A binder at this site had to cover nonpolar side chains on a largely helical surface while accommodating the glutamines and charged residues scattered among them. The target was an ABC transporter substrate-binding protein from unclassified Deltaproteobacteria, possibly a single domain of it, and the binder was a nanobody. All structures were computed, and every effect on binding was a judgement from a predicted interface, with nothing measured.

Target sequence: MACLRRGLGCWVLILALSWAGPSPLLAGGPLQLVRDTIDQLTNILQIPLSPDGSRTPQRSVLLHRALELGFDFSGMARMSLGSHWERLAARQNEFVPVFTAFAERAYLVKIESLKDMKVVYLRERVDRRMAQVDTRVEPPVGEYIPVNYRLHLVGGEWKIYDVLIGNVSVVENYRAQFQRVLRYASFDNLLKRLQENLPERES

Starting nanobody: QVQLQESGGGLVQAGGSLRLSCAVSGISASATLSYWYRQAPGKQRELVAIIVNRKLTDYADSAKGRFTISRDNTKNTVYLQMDNLKPEDTAVYYCNAQYKNTHYWGQGTQVTVSS

The predicted pose of the binder on its target:
């Protein structure tokens, strides 16, 4: 009789504790995903040159895999096209790989330029299937740069879908640029611009 | 002081298997990138495998599908499982741990694959 009433109250308390979030043994949170991604990329960038002075082939493979583990590039591609995503339904499978290669290169250039700078992890905010991780980059000289990451769940895993550099969303910036190209030029022109920027600096 | 000690080498017939171990002391293996290299007589040292973590590994073409690099953080040890060994796999195998810009080397362990 008293055990049953205490049992119901204990069940409520147990359920509340179960909702406190995942245990360390189950999965890492959004902050751990961002930290792991940055640490992996910066470590892979330090892989030594081959004896002949060239970069090892494994460096490129590992960089690509580390980016795919951390980022949802197909989601970023969709969000960067905005309303055009649905209008271009037949061309989505053509766009996503081109966008992914472009975005991967752009982010690698950025993180390599910051490799000697300290990353400070400030806070993590989680709202259901969405999260934000706030960081700042501390250069040896000059002002600190806020770099924030937006994440969502993909197949039960946290993935980055946007980066805010100096409070400017990379995805929203791409979206504005792509909408301008699609207004005054064609989808084929957009693909060509993205492909042509793969071998050169994107700026 | 960081030290790496390889073990598990030896003589094996073609088609056999060996498991190399690299015991790491003085630093946590989980804080490093780990490598296996090999050097056959008269040849340059070549990369065999890299591990960043459980999900991020890669191999030289000659090792793909036959060799598996792994790490046990509780034992602070890096492994190379070598299956379907061939005479051309005969070499001294070296482990290497990278912490930032510094590389630490083991003394090597001989692997000899007879036909």
């Amino acid at each position: 009789m008293a055990c049953l009433r205490r049992g119901l109250g204990c069940w409520v308390l147990i359920l509340a504790l179960s909702w406190a979030g995942p245990s360390p043994l189950l999965a890492g949170g959004p902050l751990q995903l961002v930290r792991d991604t940055i640490d992996q990329l910066t470590n892979i960038l330090q892989i030594p040159l081959s004896p002949d002075g060239s970069r090892t082939p494994q460096r490129s493979v590992l960089l690509h895999r580390a980016l795919e583990l951390g980022f949802d590039f197909s989601g970023m591609a969709r969000m960067s096209l905005g309303s055009h995503w649905e209008r271009l339904a037949a061309r989505q499978n053509e766009f996503v790989p081109v966008f992914t290669a472009f975005a991967e290169r752009a982010y690698l250039v950025k993180i390599e330029s910051l490799k000697d700078m300290k990353v400070v992890y400030l806070r993590e905010r989680v709202d259901r299937r969405m999260a934000q991780v706030d960081t700042r980059v501390e250069p040896p000289v000059g002002e600190y740069i806020p770099v924030n990451y937006r994440l969502h769940l993909v197949g039960g895993e946290w993935k980055i879908y946007d980066v805010l550099i100096g409070n400017v969303s990379v995805v929203e910036n791409y979206r504005a640029q792509f909408q301008r190209v699609l207004r005054y030029a064609s989808f084929d022109n957009l693909l060509k611009r993205l492909q042509e920027n793969l071998p050169e600096r994107e700026s | 002081q960081v030290q790496l000690q390889e073990s598990g080498g030896g003589l094996v017939q073609a088609g056999g298997s060996l498991r190399l171990s690299c015991a790491v002391s003085g630093i946590s293996a989980s804080a490093t990138l780990s490598y296996w290299y090999r050097q056959a007589p008269g040849k340059q040292r070549e990369l065999v495998a890299i591990i960043v973590n459980r999900k991020l590994t890669d191999y030289a073409d000659s090792a793909k599908g036959r060799f598996t690099i792994s790490r046990d953080n509780t034992k602070n040890t890096v492994y190379l499982q070598m299956d379907n060994l061939k005479p051309e796999d005969t070499a001294v195998y070296y482990c290497n741990a990278q912490y930032k810009n510094t590389h630490y080397w083991g003394q090597g362990t001989q692997v000899t694959v007879s036909s």

Residues are numbered sequentially along each chain, without an antibody numbering scheme. In the starting model, the nanobody's CDR2 lay against target Gln40, Ile44 and the helix running from Gln58 to Leu69, while CDR1 and CDR3 met the stretch from Asn43 to Pro48. Each step mutated the parent sequence, meaning the best nanobody so far.

The first step, Ile50Val/Leu56Ile in CDR2, gave a large predicted loss. The shorter Val50 kept target Leu62 but lost Gln58, while Ile56 exchanged target Gln40 for Leu62. Binder Asp58 lost some of its packing, and Tyr59 its backbone hydrogen bond to target Gln58. New contacts, including a salt bridge from binder Lys55 to target Glu157, did not compensate. Even these conservative changes seemed to disturb the seating of CDR2.

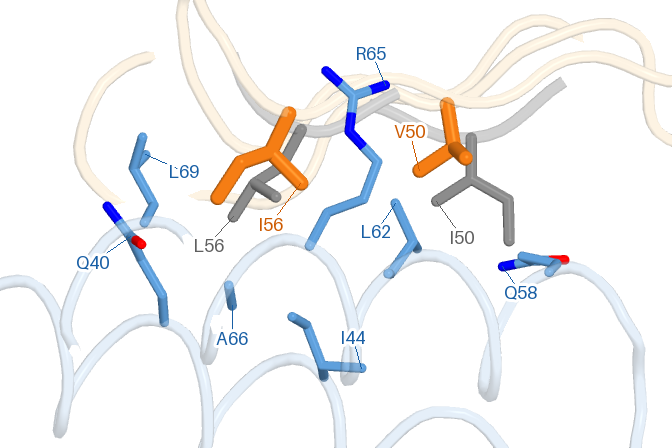
Ile50Val/Leu56Ile is shown near target Gln40, Gln58, Leu62 and Leu69, with old side chains in gray, new ones in orange and target residues in blue. In every panel, a dashed line is a polar contact in that particular model; the description keeps to bonds found in a majority of the models.

With Thr57Ile/Asn101Tyr, the modelled interface improved, and both mutations entered the parent sequence. Position 57 in CDR2 kept its backbone hydrogen bond to target Arg65. In CDR3, Asn101 had only grazed target Gln46, whereas Tyr101 packed against it. An aromatic ring offers a broad surface to a glutamine, although its share of the gain could not be separated from that of Ile57.

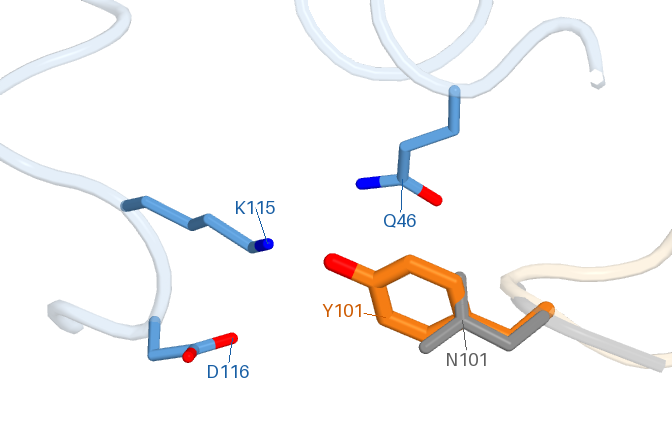
Asn101Tyr is shown with target Gln46, Lys115 and Asp116.

Ile50Leu/Leu56Arg was predicted to impair binding severely, and the nanobody could no longer be placed reliably. Ile50 had rested on target Gln58 and Leu62, and Leu56 on Gln40, Arg65, Ala66 and Leu69. Arginine would bring a positive charge beside target Arg65 and into partly nonpolar surroundings, though the altered branching at position 50 may also have mattered.

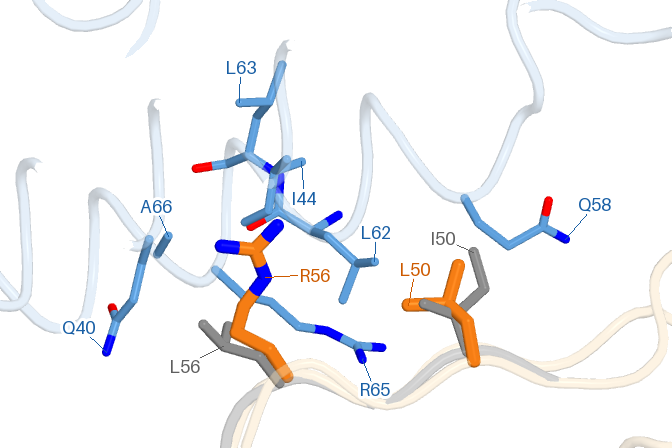
Ile50Leu/Leu56Arg is overlaid on the parent's pose, near target Ile44, Gln58, Leu62 and Arg65.

Lys55Tyr, also in CDR2, brought a predicted loss. The lysine had packed against target Leu69, which the tyrosine scarcely reached. A flexible chain of methylenes could presumably settle on that leucine more easily than a rigid ring.

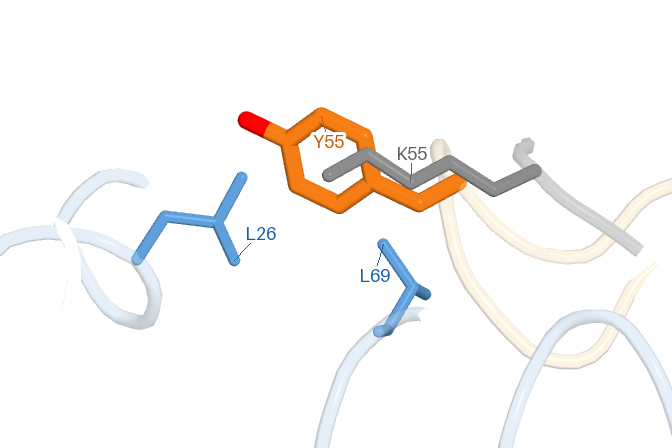
Lys55Tyr is shown with target Leu26 and Leu69.

The modelled interface deteriorated sharply with Leu56His/Tyr101Trp, leaving no dependable pose. Histidine put a flat, polar ring where leucine had fitted against target Ala66 and Leu69, and tryptophan enlarged the ring lying on target Gln46. Either could have been responsible.

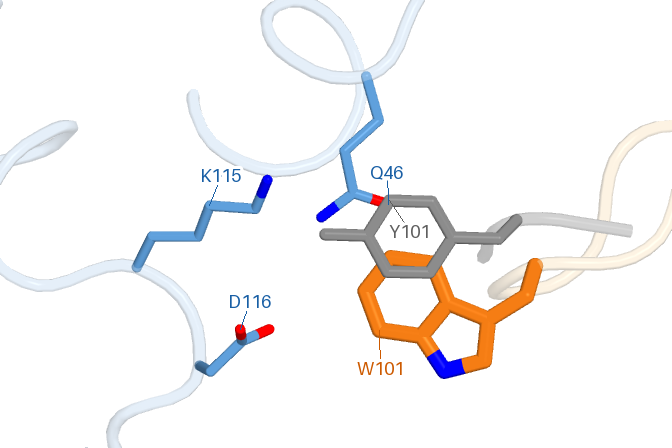
Tyr101Trp is overlaid on the parent's pose beside target Gln46, Lys115 and Asp116.

Ile57Pro produced a large predicted loss, with the nanobody's position left uncertain. Ile57 had engaged target Arg65 through a backbone hydrogen bond, as threonine had before it. Proline lacks an amide hydrogen and restricts the main chain, so it may have removed that bond or distorted this part of CDR2.

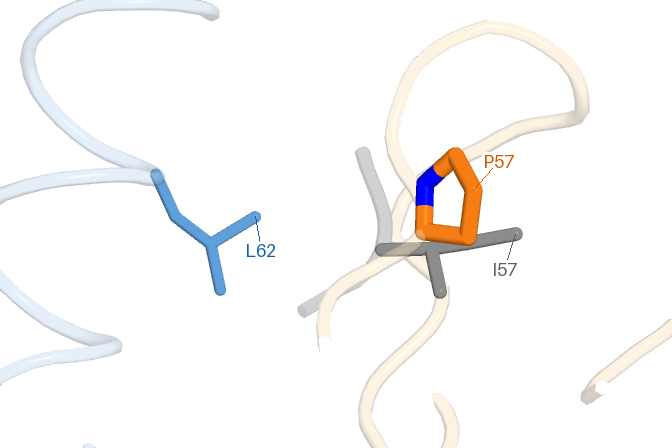
Ile57Pro is shown with target Leu62.

Leu56Ser was predicted to impair binding greatly and yielded no well-defined complex. Here the change at position 56 stood alone. Serine is too short and polar to replace leucine's packing against target Ala66, Leu69 and the hydrocarbon portions of Gln40 and Arg65, which suggested that this leucine anchored the loop.

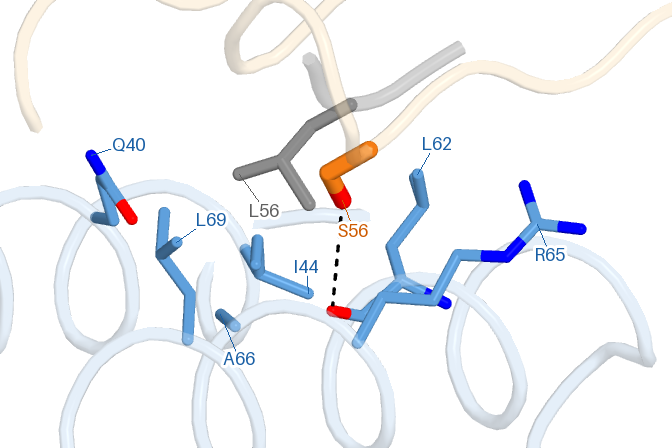
Leu56Ser is shown among target Gln40, Arg65, Ala66 and Leu69.

For Leu56Glu/Gln98Glu, the result was a large predicted loss and an unresolved binding mode. In this parent, CDR3 Gln98 made only glancing contact with target Asn43, Gln46 and Ile47. Glutamate at 56 might have paired with target Arg65, but it also put a charge beside Ala66 and Leu69, where shedding water would probably be costly. The second new charge could have added to the penalty.

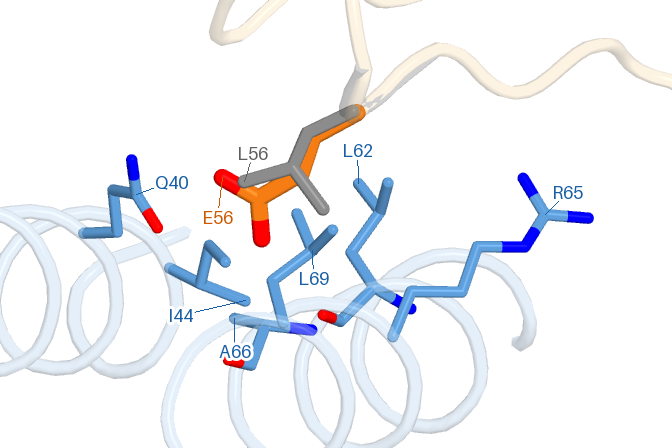
Leu56Glu is overlaid on the parent's pose among target Gln40, Arg65, Ala66 and Leu69.

Asn53Pro/Leu56Val made the modelled interface deteriorate badly, and no trustworthy pose emerged. Asn53 had merely brushed target Gln40, but proline could have reshaped CDR2. Valine preserved the nonpolar character of position 56 while shortening it and branching next to the backbone. Together with the isoleucine variant, this hinted that leucine's shape mattered too, although neither replacement was tested alone.

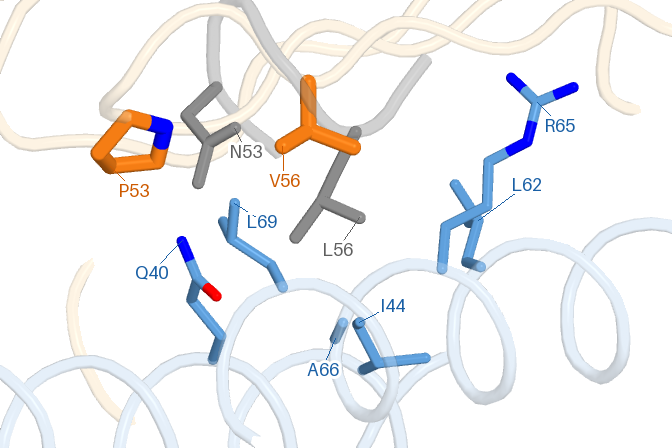
Asn53Pro/Leu56Val is shown near target Gln40, Ile44, Arg65 and Leu69.

Arg54Pro/Tyr101Thr left predicted binding essentially unchanged, and the parent sequence was retained. Position 54 in CDR2 had no persistent target contact as either residue. Thr101 gave up most of the tyrosine's packing on target Gln46, so the ring appeared dispensable in this background, unless the proline offset its removal.

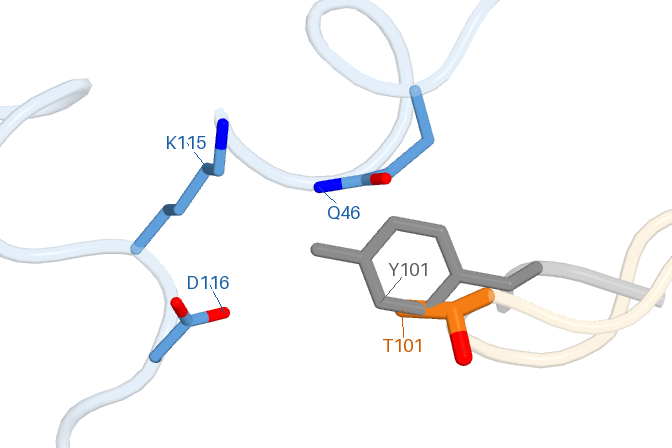
Tyr101Thr is shown with target Gln46, Lys115 and Asp116.

A large predicted loss followed Ile50Val/Asp58Asn, which left the nanobody without a settled placement. Both original side chains had packed on target Gln58 and Leu62, with binder Asp58 also touching Val61. Valine trimmed the nonpolar surface, while asparagine removed a charge at similar size. Ile50Val had now appeared in two large predicted losses, making it a suspect without isolating it.

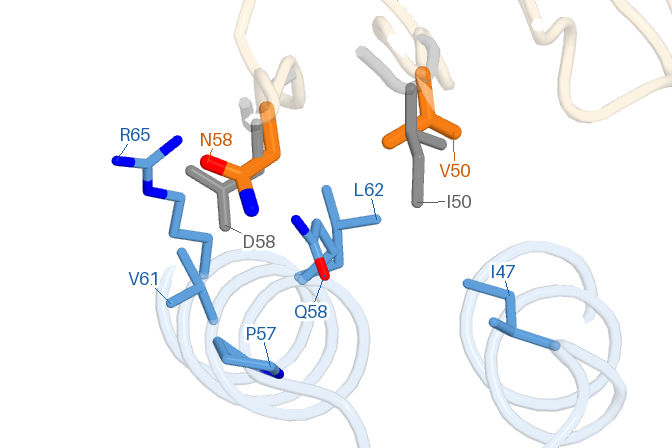
Ile50Val/Asp58Asn is shown near target Ile47, Gln58, Val61 and Leu62.

Asp58Tyr was predicted to improve binding and was carried into the parent sequence. The tyrosine met the same target residues as the aspartate: Gln58, Val61 and Leu62. Binder Val52 gained contact with Leu62, while binder Tyr59 lost its backbone hydrogen bond to Gln58. An aromatic ring probably covered this largely nonpolar patch better than a carboxylate, enough to outweigh the lost bond.

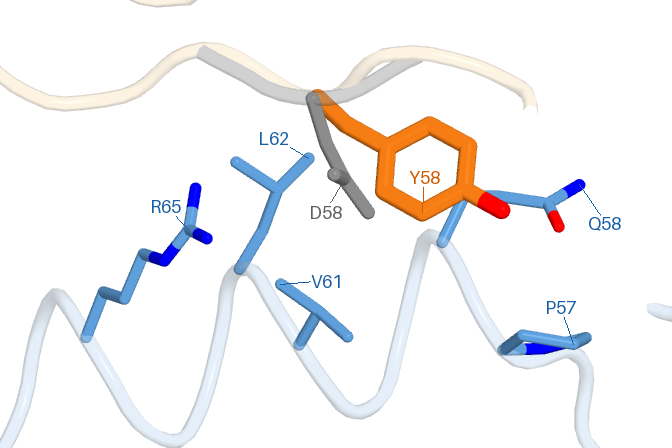
Asp58Tyr is shown with target Gln58, Val61, Leu62 and Arg65.

With Tyr35Lys in CDR1, the modelled interface deteriorated greatly. Tyr35 had only lightly touched target Ile47 and Pro48, and lysine made no lasting contact. So small a change in contacts did not explain the size of the effect; the ring may have supported neighbouring nanobody residues.

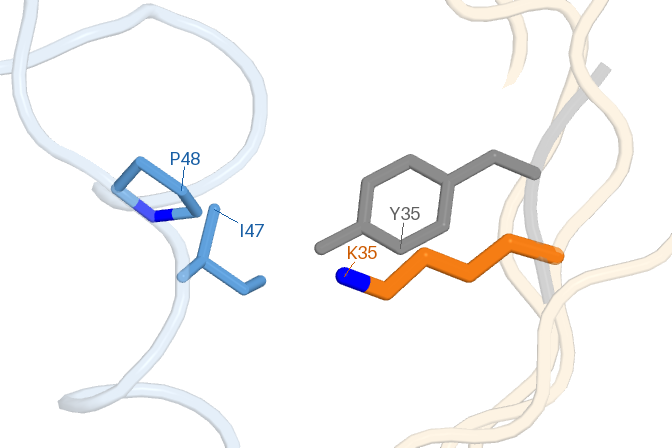
Tyr35Lys is shown with target Ile47 and Pro48.

Asn53Thr/Lys100Arg gave a predicted gain, and the pair joined the parent sequence. Thr53 packed on target Gln40, which asparagine had only skimmed. In CDR3, Lys100 had just reached target Gln46, whereas Arg100 formed a salt bridge with target Asp116, and binder Tyr101 also came to rest on that aspartate. Arginine's broad guanidinium group suits a carboxylate, but either mutation could have supplied the gain.

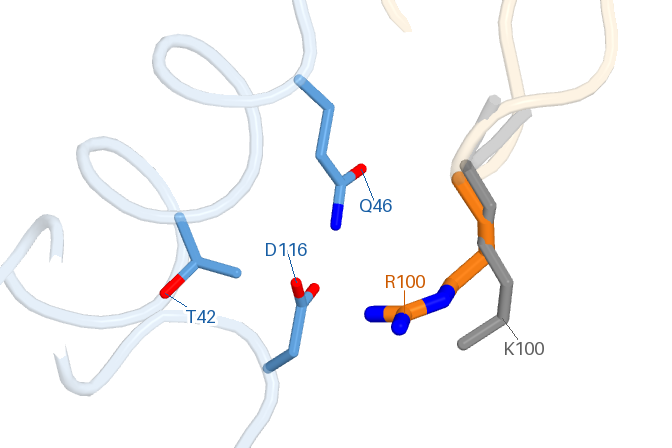
Lys100Arg is shown with target Thr42, Gln46 and Asp116.

Thr53Tyr/Gln98Ser was predicted to impair binding heavily, and the model offered no reliable arrangement. Tyrosine may have been too bulky for threonine's place against target Gln40. Serine was probably too short to preserve the hydrogen bond that Gln98 made in this parent to the backbone of target Gln46.

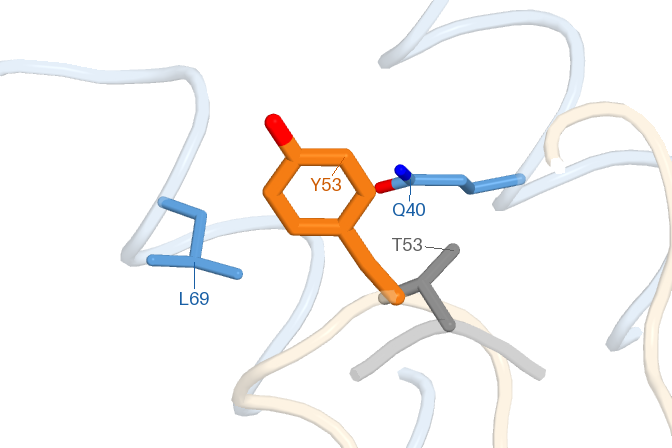
Thr53Tyr is shown with target Gln40 and Leu69.

Tyr58Asp, restoring the starting residue, caused a predicted loss. Aspartate still touched target Gln58, Val61 and Leu62, but binder Leu33, Val52 and Thr53 lost their respective contacts with target Ile47, Leu62 and Gln40. New packing by binder Tyr35 and Gln44 did not make up for this. The reversal supported the preference for tyrosine in a second background and suggested that the ring helped seat its neighbours.

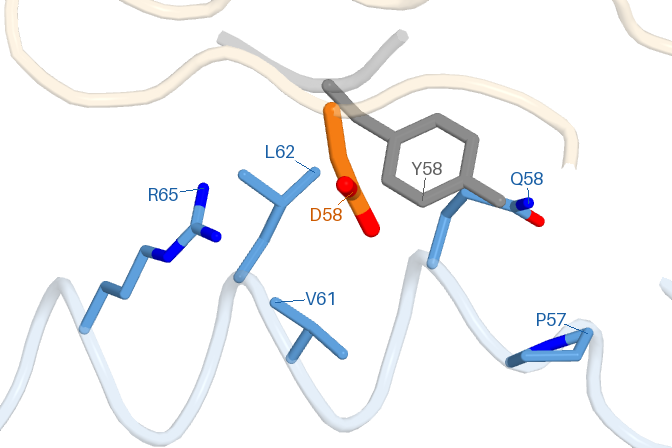
Tyr58Asp is shown with target Gln58, Val61, Leu62 and Arg65.

The modelled interface deteriorated with His103Tyr in CDR3. Both rings packed on target Pro48, but binder Tyr101 lost its packing against target Asp116. The larger ring may have shifted CDR3 enough to loosen that contact.

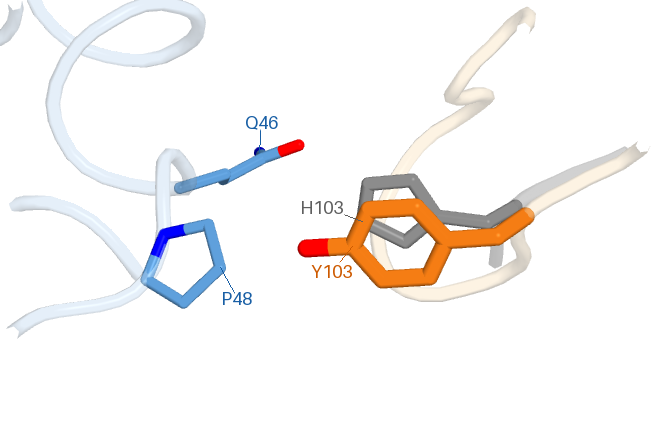
His103Tyr is shown with target Gln46 and Pro48.

The best design overall carried Asn53Thr/Thr57Ile/Asp58Tyr/Lys100Arg/Asn101Tyr. It showed a large predicted gain over the start and a confidently modelled interface, in which binder Tyr101 also hydrogen-bonded to target Asp116.

Final nanobody: QVQLQESGGGLVQAGGSLRLSCAVSGISASATLSYWYRQAPGKQRELVAIIVTRKLIYYADSAKGRFTISRDNTKNTVYLQMDNLKPEDTAVYYCNAQYRYTHYWGQGTQVTVSS

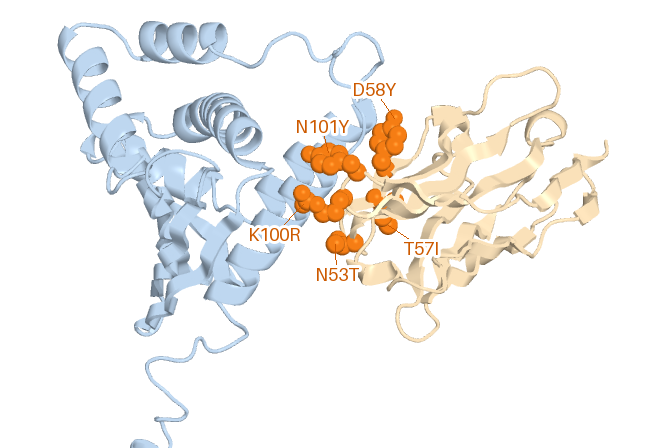
The final complex is shown with the target in pale blue, the nanobody in pale orange and the side chains that differ from the start as orange spheres.

For this target, the predictions favored close nonpolar packing by CDR2: leucine at binder position 56 against target Gln40, Arg65, Ala66 and Leu69, and tyrosine at 58 over target Gln58, Val61 and Leu62. They also favored keeping binder Ile50, although it was never changed alone, and the flexible Lys55 against target Leu69. Threonine at 53 and arginine at 100 were favored as a pair, meeting target Gln40 and Asp116. Elsewhere in CDR3, the preferred model used Gln98 to hydrogen-bond to the backbone of target Gln46 and the compact His103 ring to cover Pro48, while the need for tyrosine at 101 was less certain. On the binder, the predictions argued against replacing Leu56 and against proline at 57, aspartate at 58, lysine at 35, and tyrosine at 55 or 103.